Substitutions in a minibinder against a peroxiredoxin

The target is a thioredoxin-dependent peroxiredoxin from Chlorobiales.

Target sequence: MIEEGKIAPDFTLPDSTGKMVSLSEFKGRKVLLIFYPGDDTPVCTAQLCDYRNNVAAFTSRGITVIGISGDSPESHKQFAEKHKLPFLLLSDQERTVAKAYDALGFLGMAQRAYVLIDEQGLVLLSYSDFLPVTYQPMKDLLARIDAS

Starting binder, the first template: RPLEEAERLSPRNARLMAEYFRRYLDGDPDAMRRSARGVRERFREMPREEVRRFVRLFMRRVGPKASRRTRRNMRRFFRLAMRR

Predicted complex (target, then binder):
């Protein structure tokens, strides 16, 4: 994982509509990047639905949540519509952003990772799950965020 | 923490892990070597006893969910990943 206290690598990726979005557009706001293995898998669905059900905890902390996976923009659109996910989902099909964040993982799958970036672009938290079938429940994630 | 994650594996997630090993490793020895190399780098950052405990627990939880062929490939994978 990339180091805490360093400038987060910038990137530009398409959202679910194909619009290009850059990390630098979020300067002035805290951003939580969630790298996840893929859309419509049981563990990723459980993870993002848990965070959806607790979205007020992110907004009360001034945190914008951005999901990143290797799935296409169309897959993200369908995944978000199906599960009513309020999060921006960005398509890293070439996995260049996952590589830049050192979020490539077990068995060649994208690693489930959590990167909290402050309003100036500094990494406050950099954490990852070792197994692709493990995620941080909302309570444990918030405890990590609040300790950072 | 890899060991804590293995301790918390549900039966459903153990089946998913077995399926991932089947899908990505069975029949592709180059993929096995590449994946084992990456895991070995992570294991080198851990105490050796913790790595041994992780692999024992992982195999105890996931092995019964895998076919005989996939279990053999899992054992080979971890032998490669545990090399120094």
């Amino acid at each position: 994982m990339i180091e805490e206290g360093k400038i987060a690598p910038d990137f530009t990726l398409p959202d679910s509509t194909g619009k290009m979005v850059s990390l630098s557009e979020f300067k002035g706001r805290k951003v939580l990047l969630i790298f996840y293995p893929g859309d419509d898998t049981p563990v990723c669905t459980a993870q993002l639905c848990d965070y959806r059900n607790n979205v007020a905890a992110f907004t009360s902390r001034g945190i914008t949540v951005i999901g990143i996976s290797g799935d296409s923009p169309e897959s993200h659109k369908q995944f978000a519509e199906k599960h009513k996910l309020p999060f921006l989902l960005l398509s890293d099909q070439e996995r260049t952003v996952a590589k830049a964040y050192d979020a490539l993982g077990f068995l060649g799958m994208a690693q489930r990772a959590y990167v909290l970036i402050d309003e100036q672009g500094l990494v406050l938290l950099s954490y990852s799950d070792f197994l692709p079938v493990t995620y941080q429940p909302m309570k444990d994630l918030l405890a990590r965020i609040d300790a950072s | 923490r890899p060991l804590e994650e293995a301790e918390r594996l549900s039966p459903r997630n153990a089946r998913l892990m077995a399926e991932y090993f089947r899908r990505y490793l069975d029949g592709d020895p180059d993929a096995m070597r590449r994946s084992a190399r990456g895991v070995r780098e992570r294991f080198r950052e851990m105490p050796r006893e913790e790595v041994r405990r992780f692999v024992r627990l992982f195999m105890r939880r996931v092995g019964p969910k895998a076919s005989r062929r996939t279990r053999r490939n899992m054992r080979r994978f971890f032998r490669l990943a545990m090399r120094r």

All structures and changes in binding here come from prediction, not measurement.

1. According to the prediction, the candidate with L to Y at position 16, R to N at position 42 and F to V at position 58 binds far worse than the template. Binder Y16 shifts from target V133 to target P42 and V43, while binder N42 still meets target F130. The small V58 loses the old ring's contact with target L131, possibly leaving a hydrophobic gap. The template is kept.

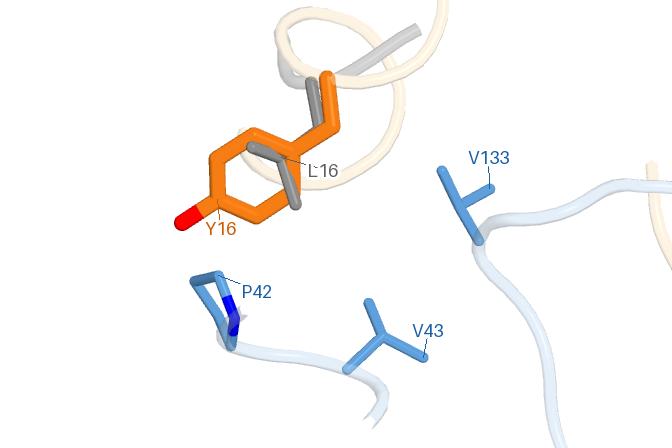
L to Y at position 16, with the old side chain gray, the new one orange, and target P42, V43 and V133 blue. Only one of the repeated predictions is pictured each time, with dashes for its possible hydrogen bonds; a bond that most other predictions lack is treated as absent in the text.

2. With N to Q at position 13, M to F at position 17 and L to P at position 25, predicted binding drops sharply. In the template, N13 hydrogen-bonds to the backbone of target V133, M17 lies against target F106, P132 and V133, and L25 touches target L107. The candidate cannot be placed reliably, so its contacts are unknown, and it is discarded.

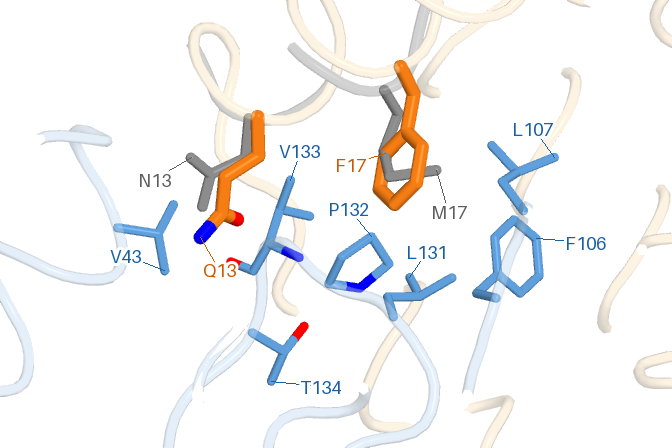
M to F at position 17 and N to Q at position 13, overlaid on the template's pose near target F106, P132 and V133.

3. For this binder, combining S to T at position 35, R to H at position 42, R to E at position 48 and F to W at position 77 is predicted to help binding. The partners are unchanged: T35 meets target L107, binder H42 meets target F130, W77 meets target F106 and L107, and E48 has none. Binder V39 gains a contact with target F130. The larger T35 and W77 may fit this nonpolar surface more closely, though no substitution can be credited alone. This candidate becomes the template.

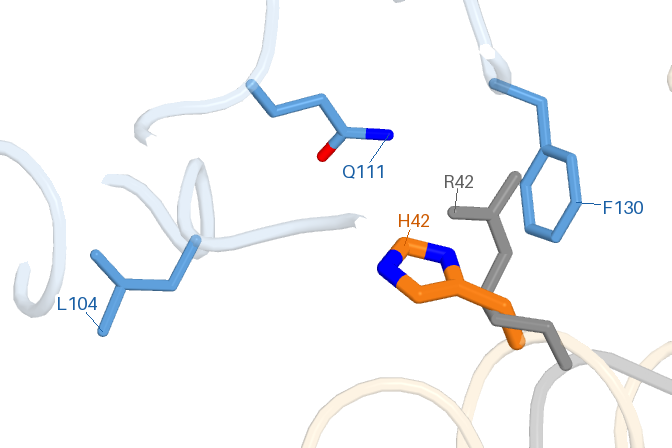
R to H at position 42, beside target L104, Q111 and F130.

4. Together, Y to T at position 24, R to E at position 37 and R to E at position 83 are expected to benefit binding relative to the template. Binder T24 keeps target L107 but gives up target M109, and positions 37 and 83 make no lasting contact before or after. The contacts do not explain the gain, though the binder's reduced positive charge may contribute. All three substitutions are carried forward.

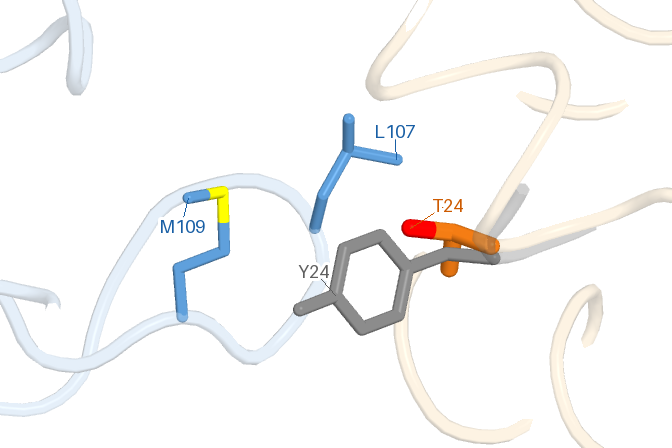
Y to T at position 24, beside target L107 and M109.

5. Against the template, the candidate with E to S at position 5, A to M at position 6, L to A at position 9 and F to E at position 21 is computed to be far weaker. The template's E5 hydrogen-bonds to target T134 and the backbone of target F130 and L131. Its L9 and, marginally, A6 touch target L131, while F21 covers target F106 and L107. No dependable pose emerges, plausibly because both polar and nonpolar anchors are disturbed. The template stands.

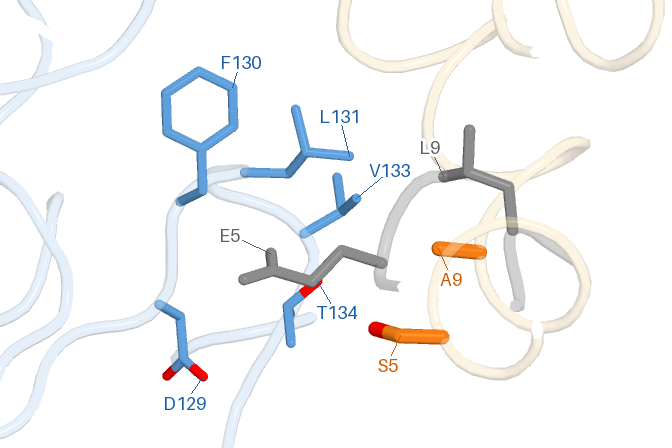
E to S at position 5 and L to A at position 9, overlaid on the template's pose near target F130, L131 and T134.

6. Modelled binding after L to R at position 9, H to F at position 42 and F to W at position 54 is much weaker. The original side chains gather around target F130 and L131, with F54 also reaching target F106. The new arrangement is uncertain, but a charge and larger rings may suit this nonpolar patch poorly. None is retained.

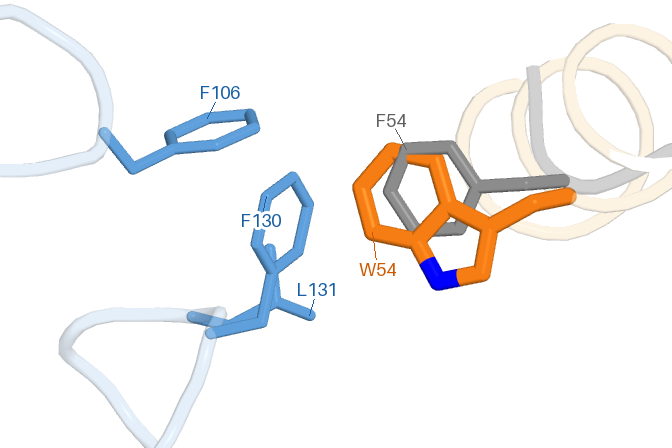
F to W at position 54, overlaid on the template's pose near target F106, F130 and L131.

7. The candidate with L to N at position 9, M to E at position 17, F to M at position 58 and W to D at position 77 is predicted to bind far worse than the template. All four original residues touch hydrophobic target side chains, among them F106, L107 and L131. Burying carboxylates there would probably be costly, although no reliable pose confirms this. The template is unchanged.

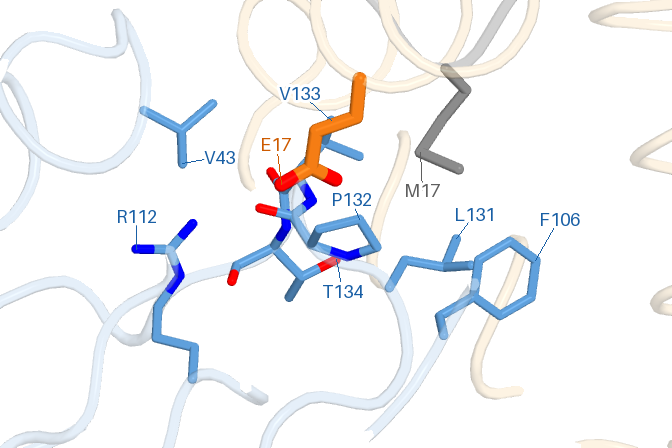
M to E at position 17, overlaid on the template's pose near target F106, P132 and V133.

8. With T to Y at position 24, T to E at position 35 and H to R at position 42, computed binding goes down. Binder Y24 only grazes target L107, binder R42 stays on target F130, and E35 adds hydrogen bonds to the backbone of target L107 and G108. Elsewhere, packing is both gained and lost, and N13 loses its hydrogen bond to target V133. New hydrogen bonds thus do not guarantee a net gain, and the candidate is dropped.

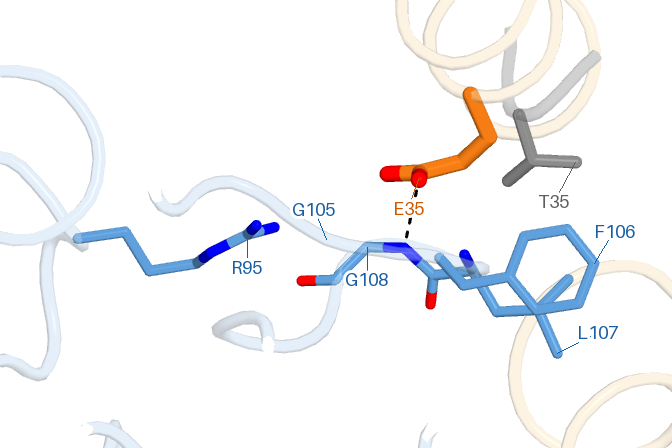
T to E at position 35, beside target F106, L107 and G108.

9. For this binder, Y to I at position 20, R to F at position 23 and W to L at position 77 are predicted to hinder binding greatly. Binder Y20 rests on target M109, P132 and V133, whereas I20 only brushes the surface. L77 loses target F106 and L107, and F23 finds no partner. Binder M17, T35 and F43 also lose contacts, suggesting that the large rings support neighbouring packing. The template is kept.

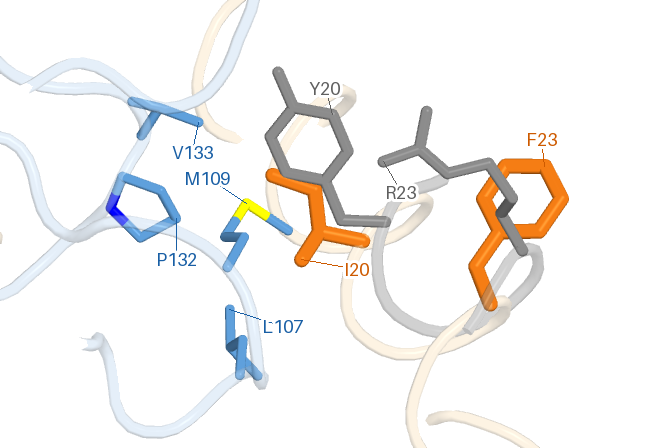
Y to I at position 20 and R to F at position 23, with target L107, M109, P132 and V133.

10. The set E to L at position 5, T to I at position 35 and W to F at position 77 is expected to be highly detrimental to binding. Leucine cannot form the side-chain hydrogen bonds of binder E5, and the other substitutions reshape residues that meet target L107. With the pose uncertain, either could be responsible. The set is discarded.

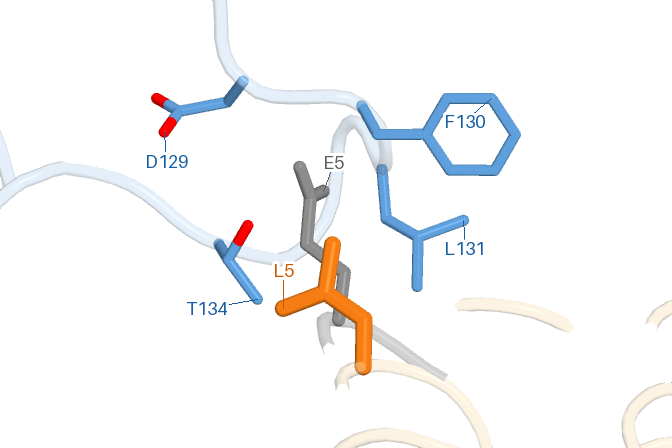
E to L at position 5, beside target D129, F130, L131 and T134.

11. Compared with the template, Y to N at position 20, F to Y at position 21 and F to A at position 78 give far weaker predicted binding. In the template, Y20 lies on target M109, P132 and V133, and both phenylalanines touch target F106. Lost hydrophobic coverage is a plausible cause, but the new contacts cannot be assigned. The template stands.

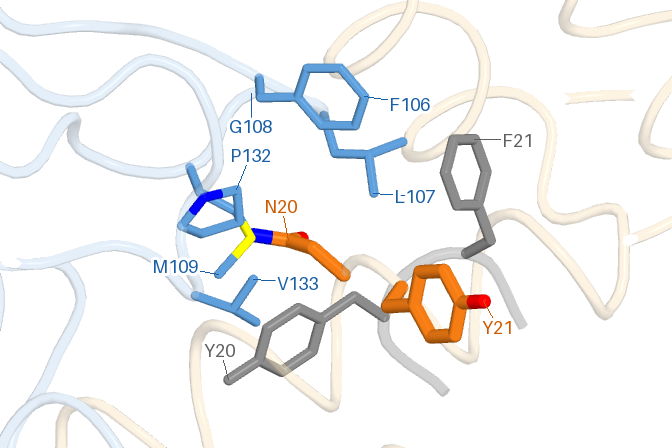
F to Y at position 21 and Y to N at position 20, overlaid on the template's pose near target F106, L107, M109 and P132.

12. Computed binding after M to W at position 17, H to M at position 42 and F to Y at position 58 is much weaker. Binder M17 and F58 share target F106, and binder H42 meets target F130. No trustworthy pose results, but a bulky indole or an added hydroxyl might crowd this region. Nothing is carried forward.

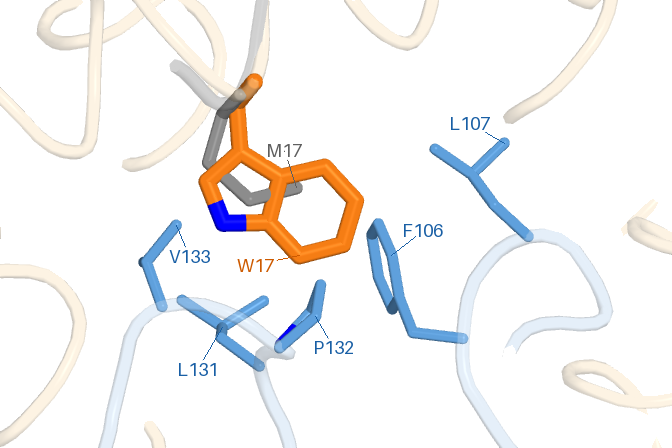
M to W at position 17, overlaid on the template's pose near target F106, P132 and V133.

13. According to the prediction, the candidate with A to P at position 6, L to Y at position 16 and M to L at position 17 binds far worse than the template. Binder A6 scarcely reaches target L131, while L16 and M17 share target V133. The candidate's placement is unresolved, but proline may distort the first helix beside E5, and leucine may lack methionine's reach. The template is kept.

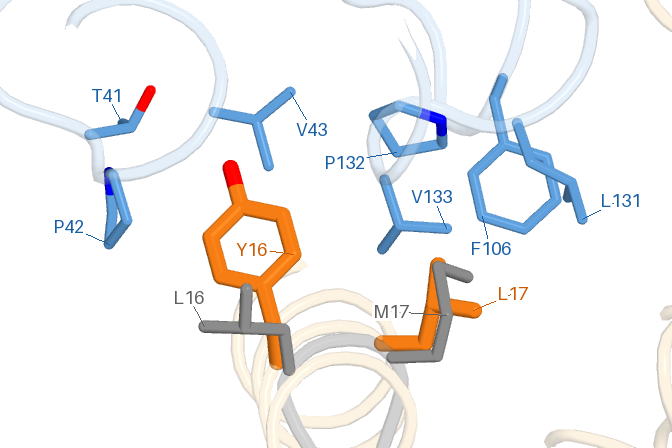
M to L at position 17 and L to Y at position 16, with target P42, F106, P132 and V133.

14. With R to E at position 22, A to S at position 31 and F to L at position 78, predicted binding goes up. None of the new residues holds a target contact, although the former F78 touches target F106. Elsewhere, the backbone of binder T35 now hydrogen-bonds to that of target L107 and G108, and L25 gains target L107. Binder L16 and Y20 release target V133, and V39 releases target F130. The benefit may therefore be indirect, through a shift in how the binder sits. This candidate becomes the template.

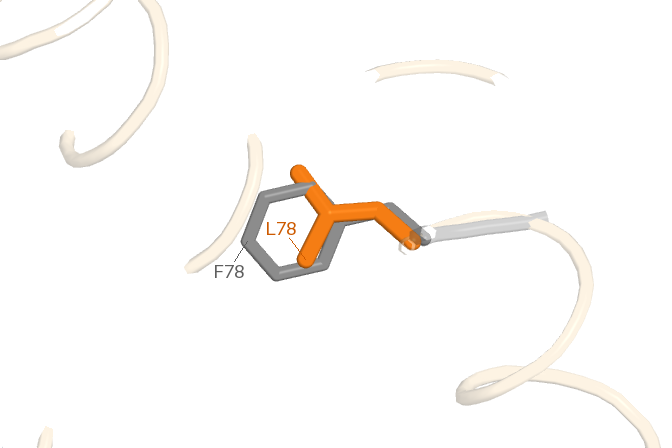
F to L at position 78, with the old binder overlaid on the new pose and no target residue near enough to draw.

15. For this binder, L to F at position 16, H to Y at position 42 and F to I at position 54 are predicted to hinder binding severely. The template's L16 touches target P42, its H42 hydrogen-bonds to target Q111, and its F54 lies against target F130 and L131. The candidate has no reliable pose, perhaps because tyrosine cannot match histidine's bonding geometry or isoleucine cannot replace a flat ring. It is set aside.

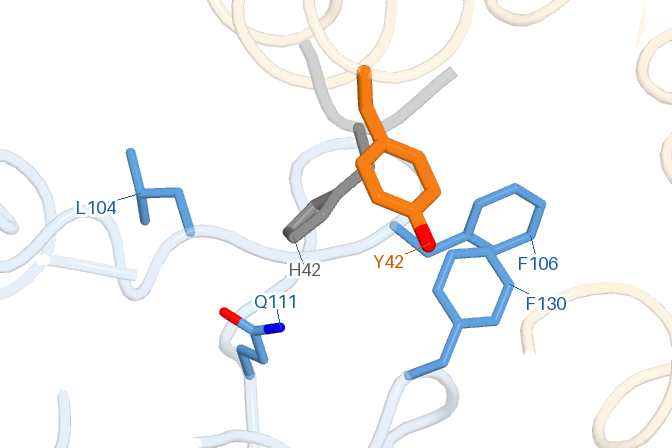
H to Y at position 42, beside target L104, F106, Q111 and F130.

16. Relative to the template, E to S at position 5, N to E at position 13 and F to I at position 54 are expected to be very detrimental to binding. Binder E5 and F54 both engage target F130 and L131, and N13 touches target V133. Serine is probably too short for glutamate's hydrogen bonds, and E13 would put a charge beside valine, but the new contacts are undetermined. The template is unchanged.

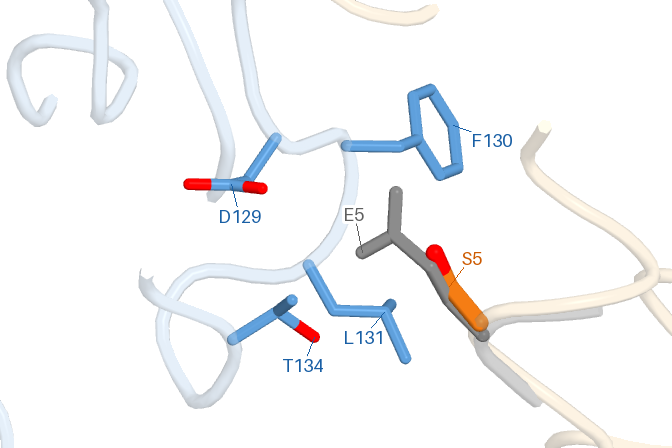
E to S at position 5, overlaid on the template's pose near target F130, L131 and T134.

17. Against the template, the candidate with M to K at position 17, L to F at position 25 and F to Y at position 43 is modelled as far weaker. Binder L25 and F43 meet target L107 and F130, respectively. Lysine resembles M17 in shape but would bring a charge among target F106, P132 and V133. That is a possible cause, though the pose is unsettled. The candidate is dropped.

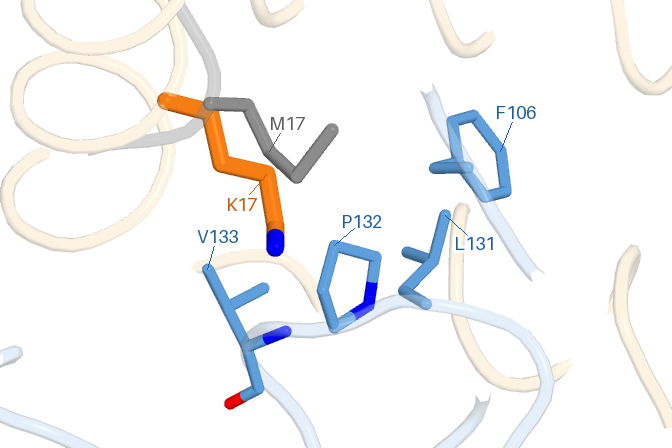
M to K at position 17, overlaid on the template's pose near target F106, P132 and V133.

18. Predicted binding after E to Q at position 5, T to F at position 35 and M to I at position 74 is much weaker. Binder M74 has no regular target partner, while T35 sits close against target L107 and G108, where a ring may not fit. Glutamine may also accept the target's backbone hydrogen bonds less well than E5. No firm pose separates these explanations, and the template stands.

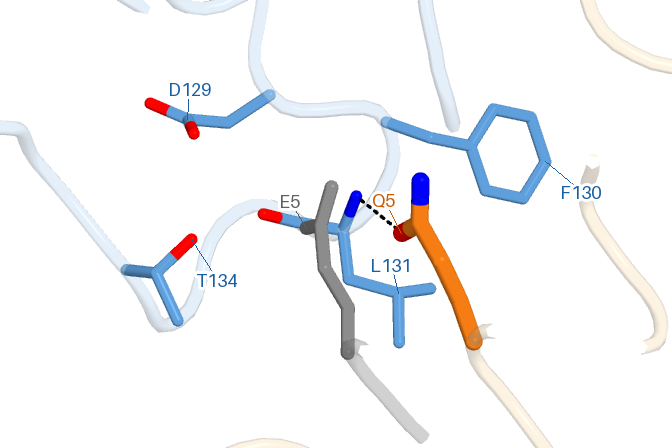
E to Q at position 5, beside target D129, F130, L131 and T134.

19. The candidate with N to Y at position 13, Y to I at position 20 and F to T at position 54 is predicted to bind far worse than the template. Binder N13 meets target V133, Y20 meets target T41, M109 and P132, and F54 meets target F130 and L131. Removing both rings plausibly loosens this packing, although the candidate cannot be positioned with confidence. It is discarded.

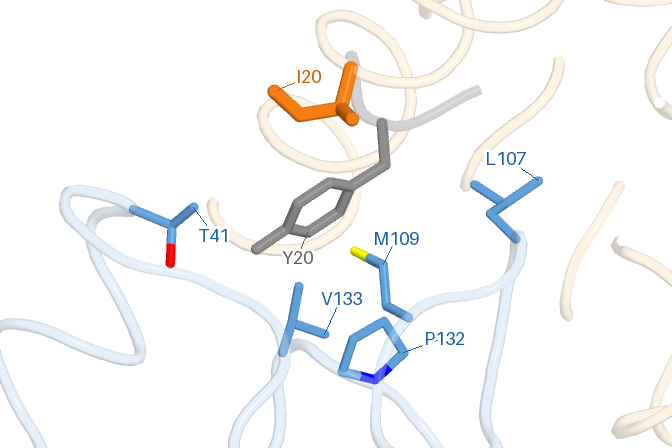
Y to I at position 20, overlaid on the template's pose near target T41, M109 and P132.

The best design is candidate 14, which also carries the substitutions of candidates 3 and 4. It is predicted to bind far better than the starting binder, with a confidently modelled interface.

Final sequence: RPLEEAERLSPRNARLMAEYFERTLDGDPDSMRRTAEGVREHFREMPEEEVRRFVRLFMRRVGPKASRRTRRNMRRWLRLAMER

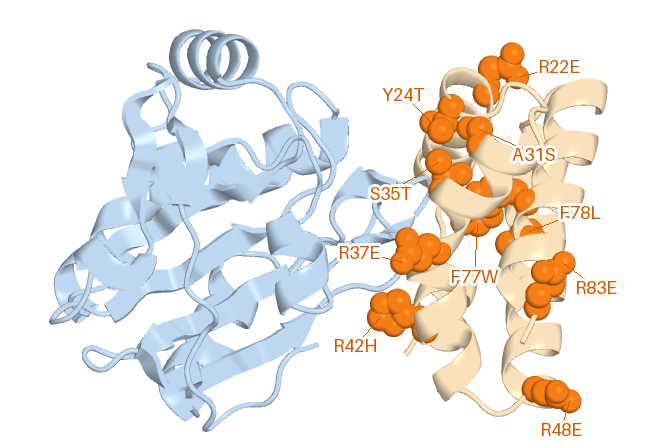
The whole final complex, with the target pale blue, the binder pale orange, and side chains that differ from the start as orange spheres.

The predictions favor a binder that covers two largely hydrophobic stretches of the target, F106 to M109 and F130 to V133. On the binder, aromatic F21 and W77 cover the first, nonpolar L9, F43, F54 and F58 cover the second, and flexible M17 and aromatic Y20 bridge them. The favored polar residues are glutamate at position 5, which bonds to the target backbone despite the nearby negative charge of target D129, a compact threonine at position 35, and histidine at position 42 beside target Q111. Each improvement also replaces arginine with glutamate at positions initially out of contact, and binder E37 ultimately forms a salt bridge with target K99.

Because substitutions always come in groups, these preferences are inferences. The predictions argue against replacing binder E5 or M17, placing charges against the hydrophobic stretches, and exchanging the rings of binder Y20, F21, F54, F58 or W77. Smaller side chains are accommodated at binder positions 24 and 78.